The target is a helix-turn-helix domain-containing protein from Burkholderiales, and the sequence used may be only one domain of it. The site lay across helices and adjoining loops, where acidic side chains sat beside aromatic and aliphatic ones.

Target sequence: MFDYLSCSTTRSRIVTKEQIINMKIGKVIARKRKIAGYTQEEVAEHLGIGSEAYSRIERGLISPGILKLYELADLFKCGVESFLIEGSRRSSDQAEYISQMIAKNSVVDRQLIIALVEKLSRHLLRKGSKAQKETDDSFMV

The starting binder, a 113-residue nanobody (VHH): EVQLVESGGGVVQPGGSLRLSCVASRITFDPRVRAWYRQTPGNQRDWLATIMSSGRQSYADSVKGRFTVSRDNAKNTVYLQMNSLRPEDTALYYCRDGRSGYWGQGTLVTVSS

Co-folded model of the target and the binder:
């Protein structure tokens, strides 16, 4: 549940599923833009839309549409599916995202990443099975 | 209403070079953004390059290092310098006006021996 309107408005504090999806996609778009080194104005120019309209896409206020996602994928040199999977809570999408992240790492570094993920996962499962407590900050490292 | 005219297409041998031009002759607003696309029969138009108002250039991986987009604002002209041409570069080449989305009629490039 996301609530971005905390003042005295009468608007619902519950966001729609569409709004949640647009916010997740917008965050991935913004991250990919920053990695590629473009300003919002530059991407808006490439898409043929106004800078404010592009800003609303990144903030999740409007949907970019399928065709614009393909144009963004071309510009950012990524697969169009990455806009959908990188913010997903589905475990299969999360696994695919991790696979894409480590694909460019060396074999040695990937082995280290896998070892760390395994140890952390086992630790979190033991903590959950022994006792359900508030989140312990000792896992922040 | 924007009118775009591409020119400079022709027949060239593999490894050769061509320079395409895109002239805008009627501009209802001042876009400095232009993009180049190409199309073979039966296929969608593929994006090749964009030059942005700042002068920043972006390229599709298929042409990066071989093609260069440039702009002469005084002439309302954008160029596509194409080097190291290959038979698979044979296509109808289009320029696209940034904000209005208008296209030219295209200029044919044929790369063959």
């Amino acid at each position: 549940m996301f609530d971005y309107l905390s003042c005295s408005t009468t608007r619902s504090r519950i966001v729609t599923k569409e709004q949640i999806i647009n916010m997740k996609i917008g965050k991935v778009i913004a991250r990919k833009r920053k990695i590629a080194g473009y300003t919002q104005e530059e991407v808006a120019e490439h898409l043929g839309i106004g800078s404010e309209a592009y800003s609303r896409i990144e903030r999740g206020l409007i949907s970019p549409g399928i065709l614009k996602l393909y144009e963004l994928a071309d510009l950012f040199k990524c697969g169009v599916e990455s806009f959908l999977i990188e913010g997903s809570r589905r475990s299969s999408d999360q696994a695919e995202y991790i696979s894409q992240m480590i694909a460019k790492n060396s074999v040695v570094d990937r082995q280290l990443i896998i070892a760390l993920v395994e140890k952390l996962s086992r630790h979190l499962l033991r903590k959950g099975s022994k006792a359900q407590k508030e989140t312990d900050d000792s896992f922040m490292v | 209403e924007v009118q775009l005219v591409e020119s400079g297409g022709g027949v060239v041998q593999p490894g050769g070079s061509l320079r395409l031009s895109c002239v805008a002759s009627r501009i209802t607003f001042d876009p400095r953004v232009r993009a180049w696309y190409r199309q073979t029969p039966g296929n969608q138009r593929d994006w090749l390059a964009t030059i942005m108002s700042s002068g920043r250039q972006s390229y599709a991986d298929s042409v990066k290092g071989r093609f260069t987009v440039s702009r002469d604002n005084a002439k309302n002209t954008v160029y596509l310098q194409m080097n190291s041409l290959r038979p698979e570069d044979t296509a109808l080449y289009y320029c696209r006006d940034g904000r209005s989305g208008y296209w030219g009629q295209g200029t044919l490039v044929t790369v063959s021996s």

Residues are numbered sequentially along each chain, not by an antibody scheme. All structures and effects on binding were computed, and none was tested experimentally.

On the target, the site included A36, E42, A44, E45, H46, L47, E71, D74 and L75 in helices, and G37, Y38, G48, I49 and K77 in loops. The starting binder, which served as the first lead, met it mostly through CDR2, along with V33 in CDR1 and the framework residues W47 and D61.

## Mutant 1: T50→I/S58→D

For the T50→I/S58→D mutant, predicted affinity fell relative to the current lead. In CDR2, T50 had hydrogen-bonded to the target's H46, whereas isoleucine, lacking a hydroxyl, only rested against H46 and L75. D58 kept the serine's hydrogen bond to the target's Y38 and formed a salt bridge with K77, but the binder's D61 lost its own bridge to that lysine. The new charge pair thus seemed to replace an old one, and the edits were dropped.

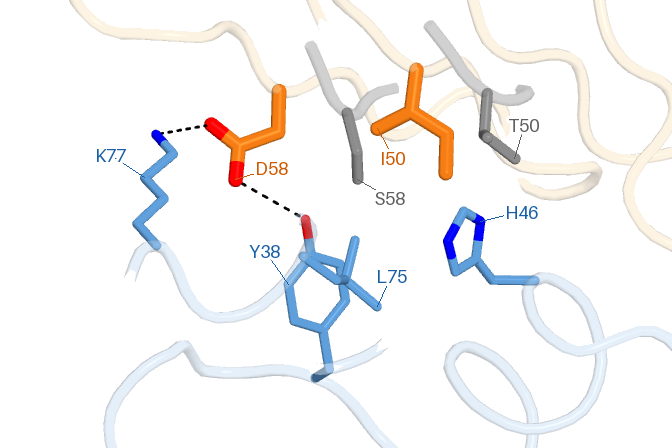
T50→I/S58→D near Y38, H46, L75 and K77, with old side chains in gray, new ones in orange and target residues in blue. Throughout, dashed lines are the polar contacts of just the one model drawn; the text counts only contacts that most of the models share.

## Mutant 2: V33→I/S53→H

Introducing V33→I/S53→H decreased the binder's predicted affinity. I33 lay against the target's E45, as valine had. S53 in CDR2 had hydrogen-bonded to E45 through both backbone and side chain, while the bulkier histidine only grazed it. Losing those bonds was the likelier cause, though the edits were not separated.

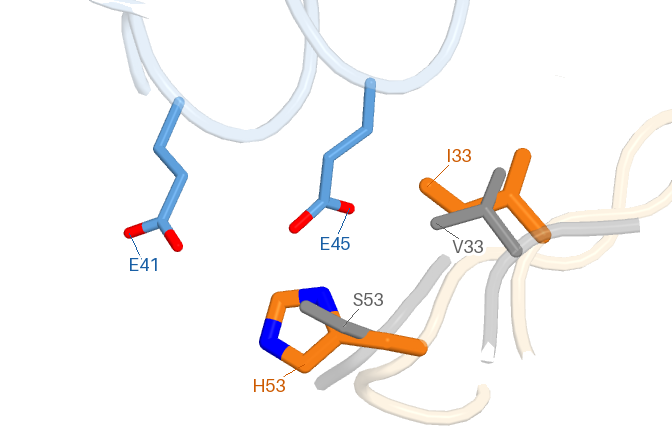
V33→I/S53→H beside the target's E41 and E45.

## Mutant 3: V33→A

With V33→A, the binder was predicted to bind about as before. Alanine still touched the target's E45, suggesting that valine's extra methyl groups contributed little. The current lead stayed in place.

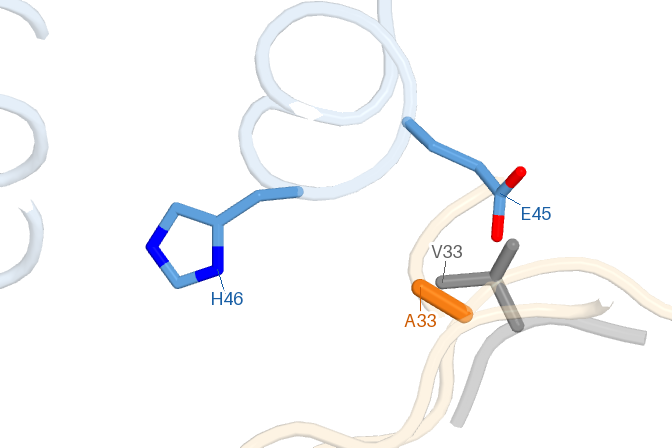
V33→A beside the target's E45 and H46.

## Mutant 4: T50→N

T50→N made predicted binding much weaker. The mutant could not be placed reliably on the target, so its contacts were unknown. Asparagine is polar, but its longer, differently shaped side chain may have been unable to reproduce threonine's hydrogen bond to the target's H46.

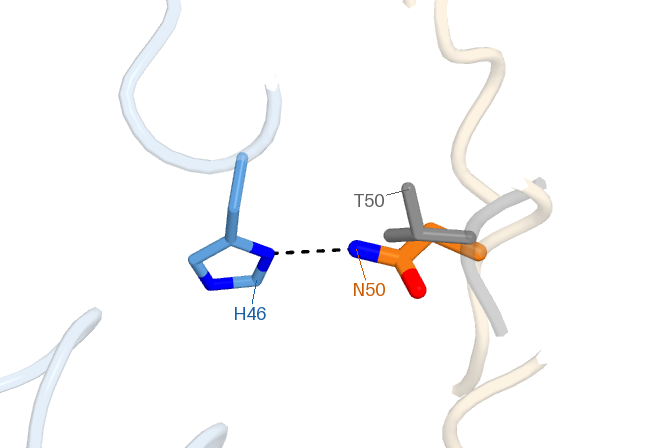
T50→N next to the target's H46.

## Mutant 5: S53→E/R56→Y

When S53→E/R56→Y was introduced into the current lead, predicted binding declined sharply, and no dependable pose emerged. R56 in CDR2 had made a salt bridge with the target's E42, leaned on Y38 and hydrogen-bonded to the backbone of A36 and G37. Tyrosine removed its positive charge, while E53 put an acid where serine had bonded to the target's E45. Either change could have been costly.

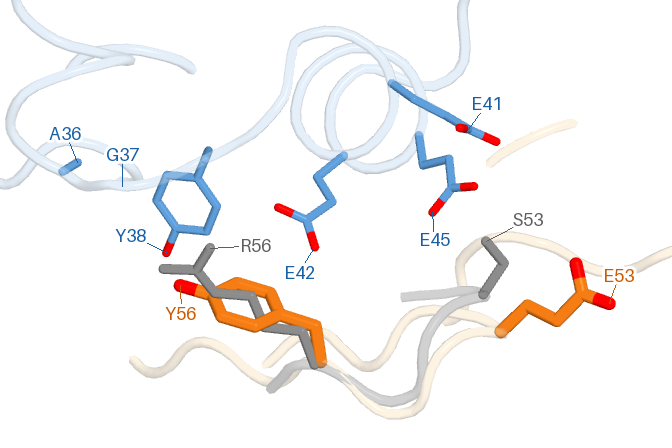
S53→E/R56→Y laid onto the earlier design's pose, near the target's A36, G37, Y38, E41, E42 and E45.

## Mutant 6: T50→N/M52→D

The modelled interface after T50→N/M52→D was plausibly far less stable, and the binder's placement was uncertain. M52 in CDR2 had lain against the target's Y38 and E42, where aspartate would offer less nonpolar surface and a repelling charge. However, T50→N had already caused a large predicted loss alone, so the aspartate's share was unknown.

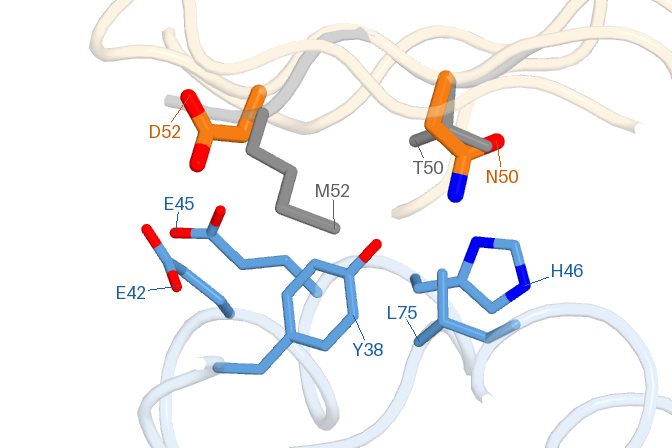
T50→N/M52→D laid onto the earlier design's pose, near the target's Y38, E42, E45, H46 and L75.

## Mutant 7: R99→D

For the R99→D mutant, predicted affinity fell steeply, with no trustworthy model of the complex. R99 in CDR3 had only brushed the target's G48, I49 and G50, too lightly for those contacts to explain the loss. Reversing a positive charge near an acid-rich site may have mattered more.

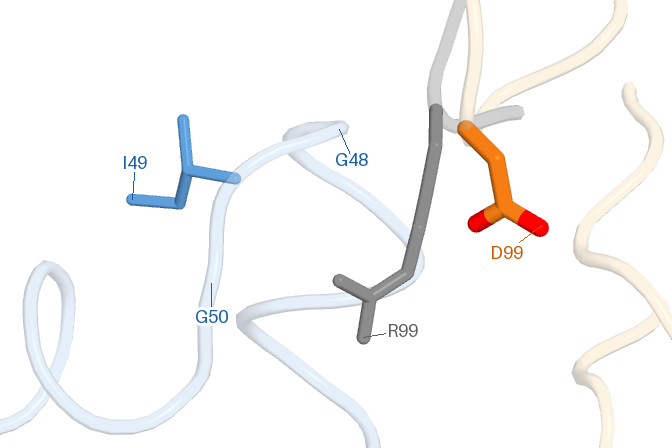
R99→D laid onto the earlier design's pose, beside the target's G48, I49 and G50.

## Mutant 8: T50→I

Introducing T50→I alone greatly decreased predicted affinity and left the pose unresolved. Isoleucine keeps threonine's branched shape but is larger and cannot make its hydrogen bond to the target's H46. Together with T50→N, this suggested that the position needed both small size and a well-placed hydroxyl. The milder loss in mutant 1 hinted that S58→D had partly compensated there.

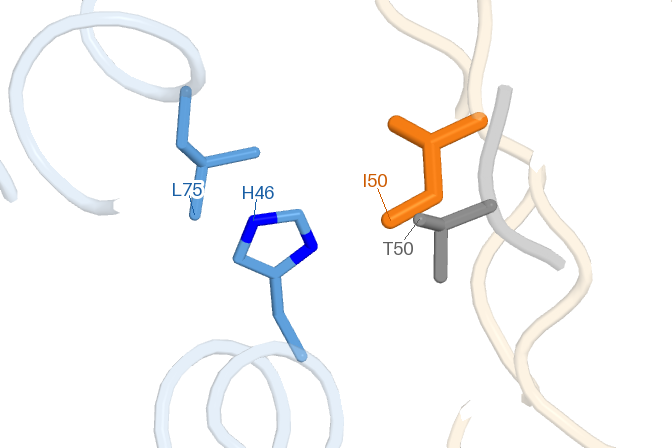
T50→I beside the target's H46 and L75.

## Mutant 9: S53→R/R99→K

With S53→R/R99→K, the binder was predicted to bind more loosely. R53 exchanged serine's hydrogen bonds for salt bridges with the target's E41 and E45, while K99 skimmed E45 instead of the loop around G48. Some packing was gained elsewhere, but the binder's R56 lost its salt bridge to E42, and S58 its hydrogen bond to Y38. The new charge pairs apparently did not repay the disturbance to existing contacts.

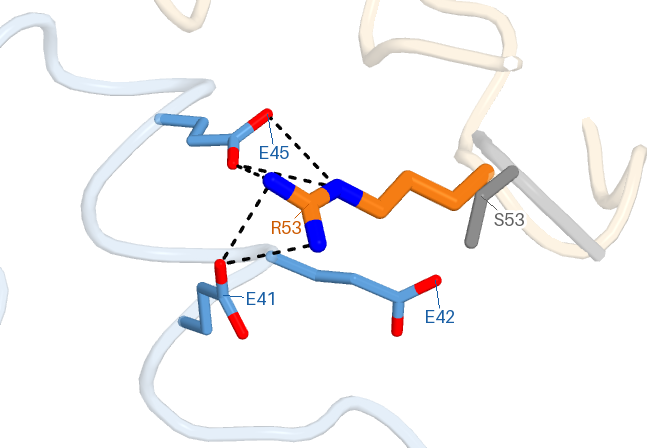
S53→R near the target's E41, E42 and E45, with the old binder laid onto the new pose.

## Mutant 10: S53→E/R99→H

S53→E/R99→H made predicted binding far weaker and yielded no reliable pose. Glutamate again replaced the serine that had bonded to the target's E45, and histidine removed most of the positive charge at binder position 99. Both edits made the binder more negative, which probably suited this acidic surface poorly, but neither was tried alone.

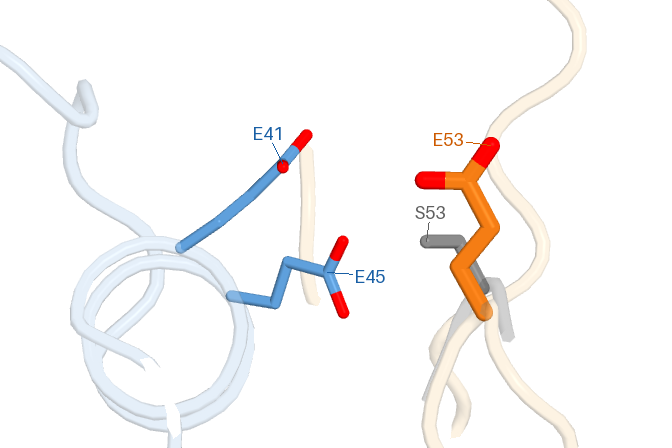
S53→E beside the target's E41 and E45.

## Mutant 11: S58→A

When S58→A was introduced, predicted binding held steady. Alanine gave up the hydrogen bond to the target's Y38 and made only faint contact with Y38 and L75. That bond therefore appeared dispensable, but the edit brought no gain and was not kept.

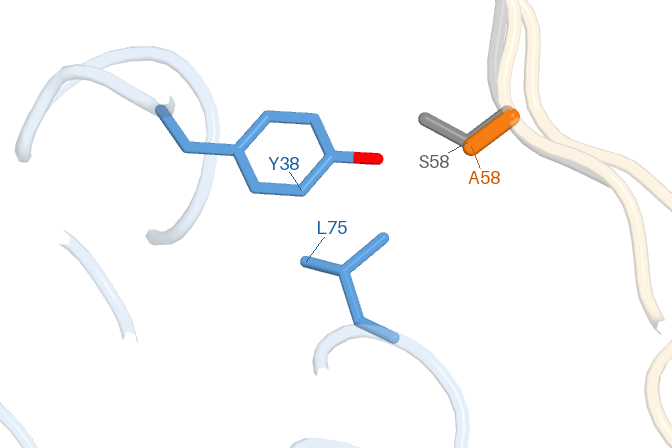
S58→A near the target's Y38 and L75.

## Mutant 12: V33→Y/Y59→S

The modelled interface after V33→Y/Y59→S was plausibly as stable as before. Y33 kept the contact with the target's E45 and reached H46, adding packing and a hydrogen bond. S59 in CDR2 retained the bond to the target's K77, which came from the binder's backbone and needed no tyrosine ring. Both positions seemed tolerant, although opposing effects could have cancelled. The current lead was retained.

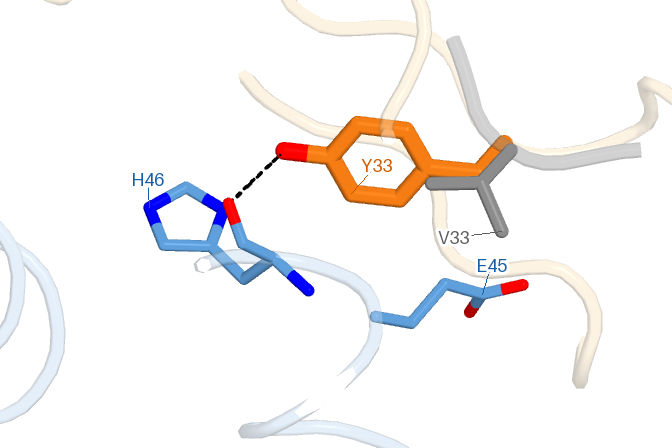
V33→Y beside the target's E45 and H46.

## Mutant 13: D30→S/R56→K

For the D30→S/R56→K mutant, predicted affinity fell. Position 30 in CDR1 had no lasting contact with the target before or after. K56 preserved the contacts with the target's G37, Y38 and E42, including the salt bridge, but lost the hydrogen bond to A36's backbone. Arginine's broad guanidinium group can reach more acceptors than lysine's amine, which may explain the loss, though an indirect effect of D30→S remained possible.

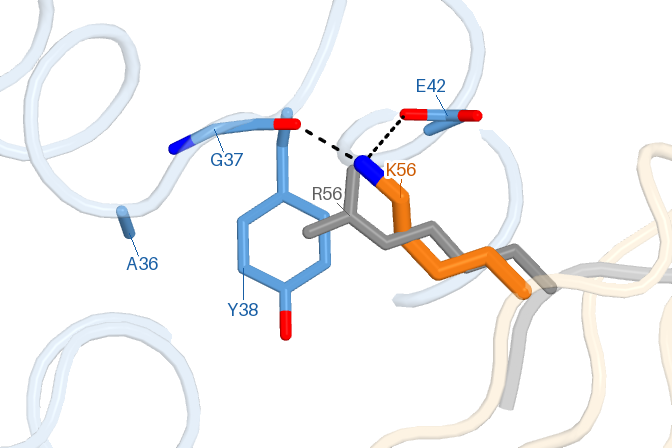
R56→K near the target's A36, G37, Y38 and E42.

## Mutant 14: S58→L

Introducing S58→L markedly decreased predicted affinity. Leucine replaced the hydrogen bond to the target's Y38 with nonpolar contact against Y38 and L75. Since alanine had shed the same bond without a predicted penalty, bulk was the more probable problem.

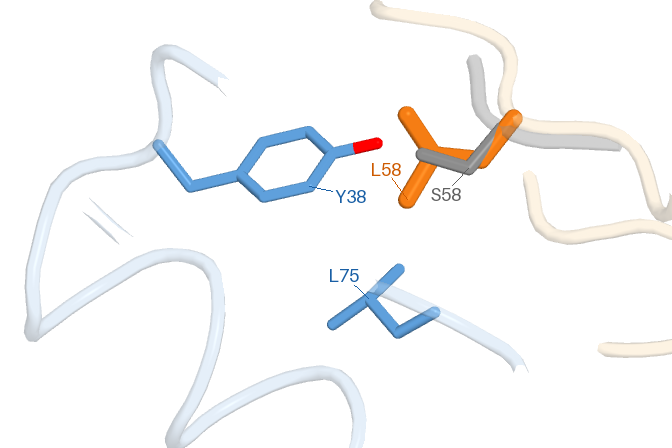
S58→L against the target's Y38 and L75.

## Mutant 15: R96→Y

With R96→Y, the binder was predicted to bind much more loosely. R96 in CDR3 had lightly touched the target's H46 and E71, and tyrosine made no persistent contact. As with R99→D, the loss exceeded what the contacts suggested. Attraction to the target's acids, or support for the shape of CDR3, could have been involved.

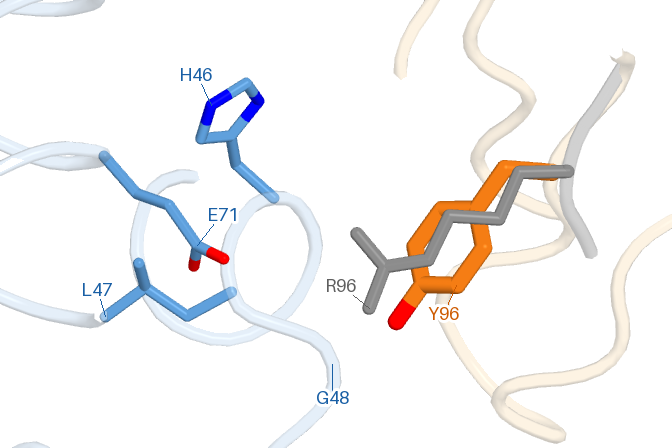
R96→Y near the target's H46, L47, G48 and E71.

## Mutant 16: M52→F

M52→F made predicted binding stronger. Phenylalanine sat against the target's Y38 and E42, just as methionine had, so new partners did not explain the gain. A rigid aromatic ring may have fitted beside Y38 more snugly than a flexible chain. This mutant became the current lead.

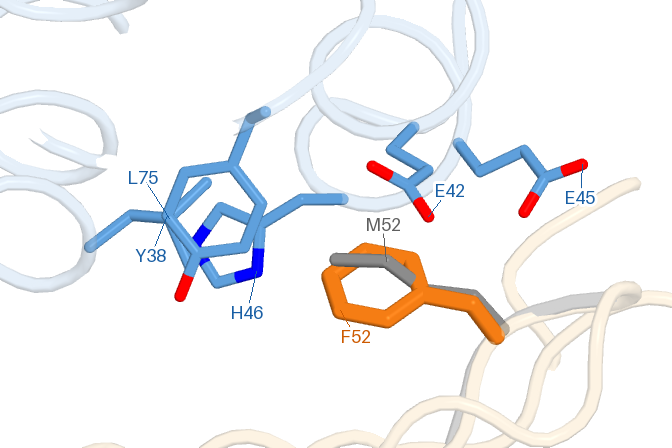
M52→F among the target's Y38, E42, E45, H46 and L75.

## Mutant 17: V33→A/G101→E

When V33→A/G101→E was introduced into the current lead, now carrying F52, predicted binding improved. A33 stayed against the target's E45 and added a backbone hydrogen bond to it. Position 101 in CDR3 made no sustained contact as either glycine or glutamate. The binder's S58 gained packing with the target's Y38, and D61 with K77, although the binder's K64 came close to the like-charged K77. V33→A had been neutral on the starting binder and G101→E was never tried alone, so neither could take the credit. Both were carried forward.

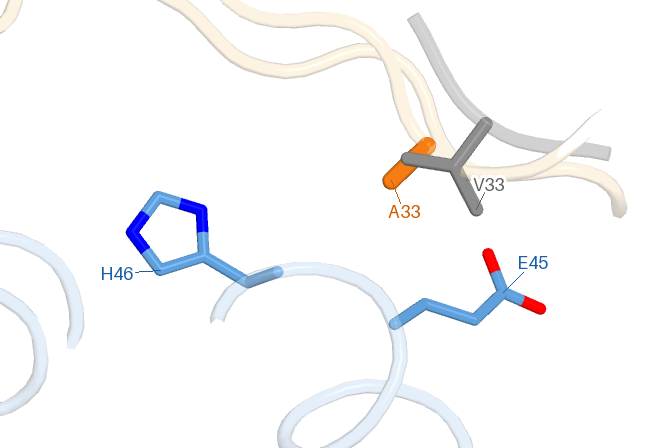
V33→A next to the target's E45 and H46.

## The final design

The best design carried V33→A/M52→F/G101→E. It was predicted to bind better than the start, and its interface was modelled with confidence.

Final sequence: EVQLVESGGGVVQPGGSLRLSCVASRITFDPRARAWYRQTPGNQRDWLATIFSSGRQSYADSVKGRFTVSRDNAKNTVYLQMNSLRPEDTALYYCRDGRSEYWGQGTLVTVSS

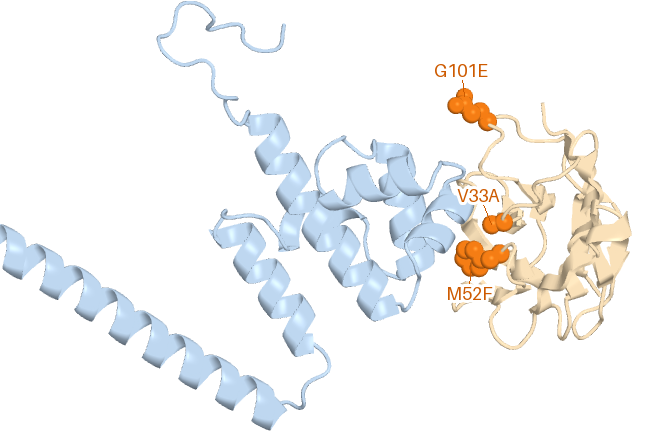
The whole final complex, with the target in pale blue, the binder in pale orange and side chains that differ from the start as orange spheres.

## What this target wants from a binder

The predictions favored an interface centered on CDR2. Its polar contacts came from a small hydroxyl-bearing T50 facing the target's H46, S53 bonding to E45, and R56 spanning E42, Y38 and the G37 backbone. The evidence was firmest for T50, since positions 53 and 56 were only edited in pairs. Binder position 52 favored an aromatic ring over methionine against the target's Y38, E42 and L75, while position 58 suited a small residue, serine or alanine.

Around this core, the binder's W47 covered the target's H46, D74 and L75, and D61 paired with K77, though neither was edited. Positions 33 and 59 appeared permissive and made their final hydrogen bonds through the backbone. The predictions also favored keeping both CDR3 arginines: in the final model, R96 formed a salt bridge with the target's E71, and R99 lay against G48.

They argued against replacing T50 or those arginines, putting bulk at position 58, and probably placing acids opposite the target's E42 and E45. An added acid without direct contact, E101, was tolerated. New salt bridges did not bring a predicted gain in the mutants that lost existing ones.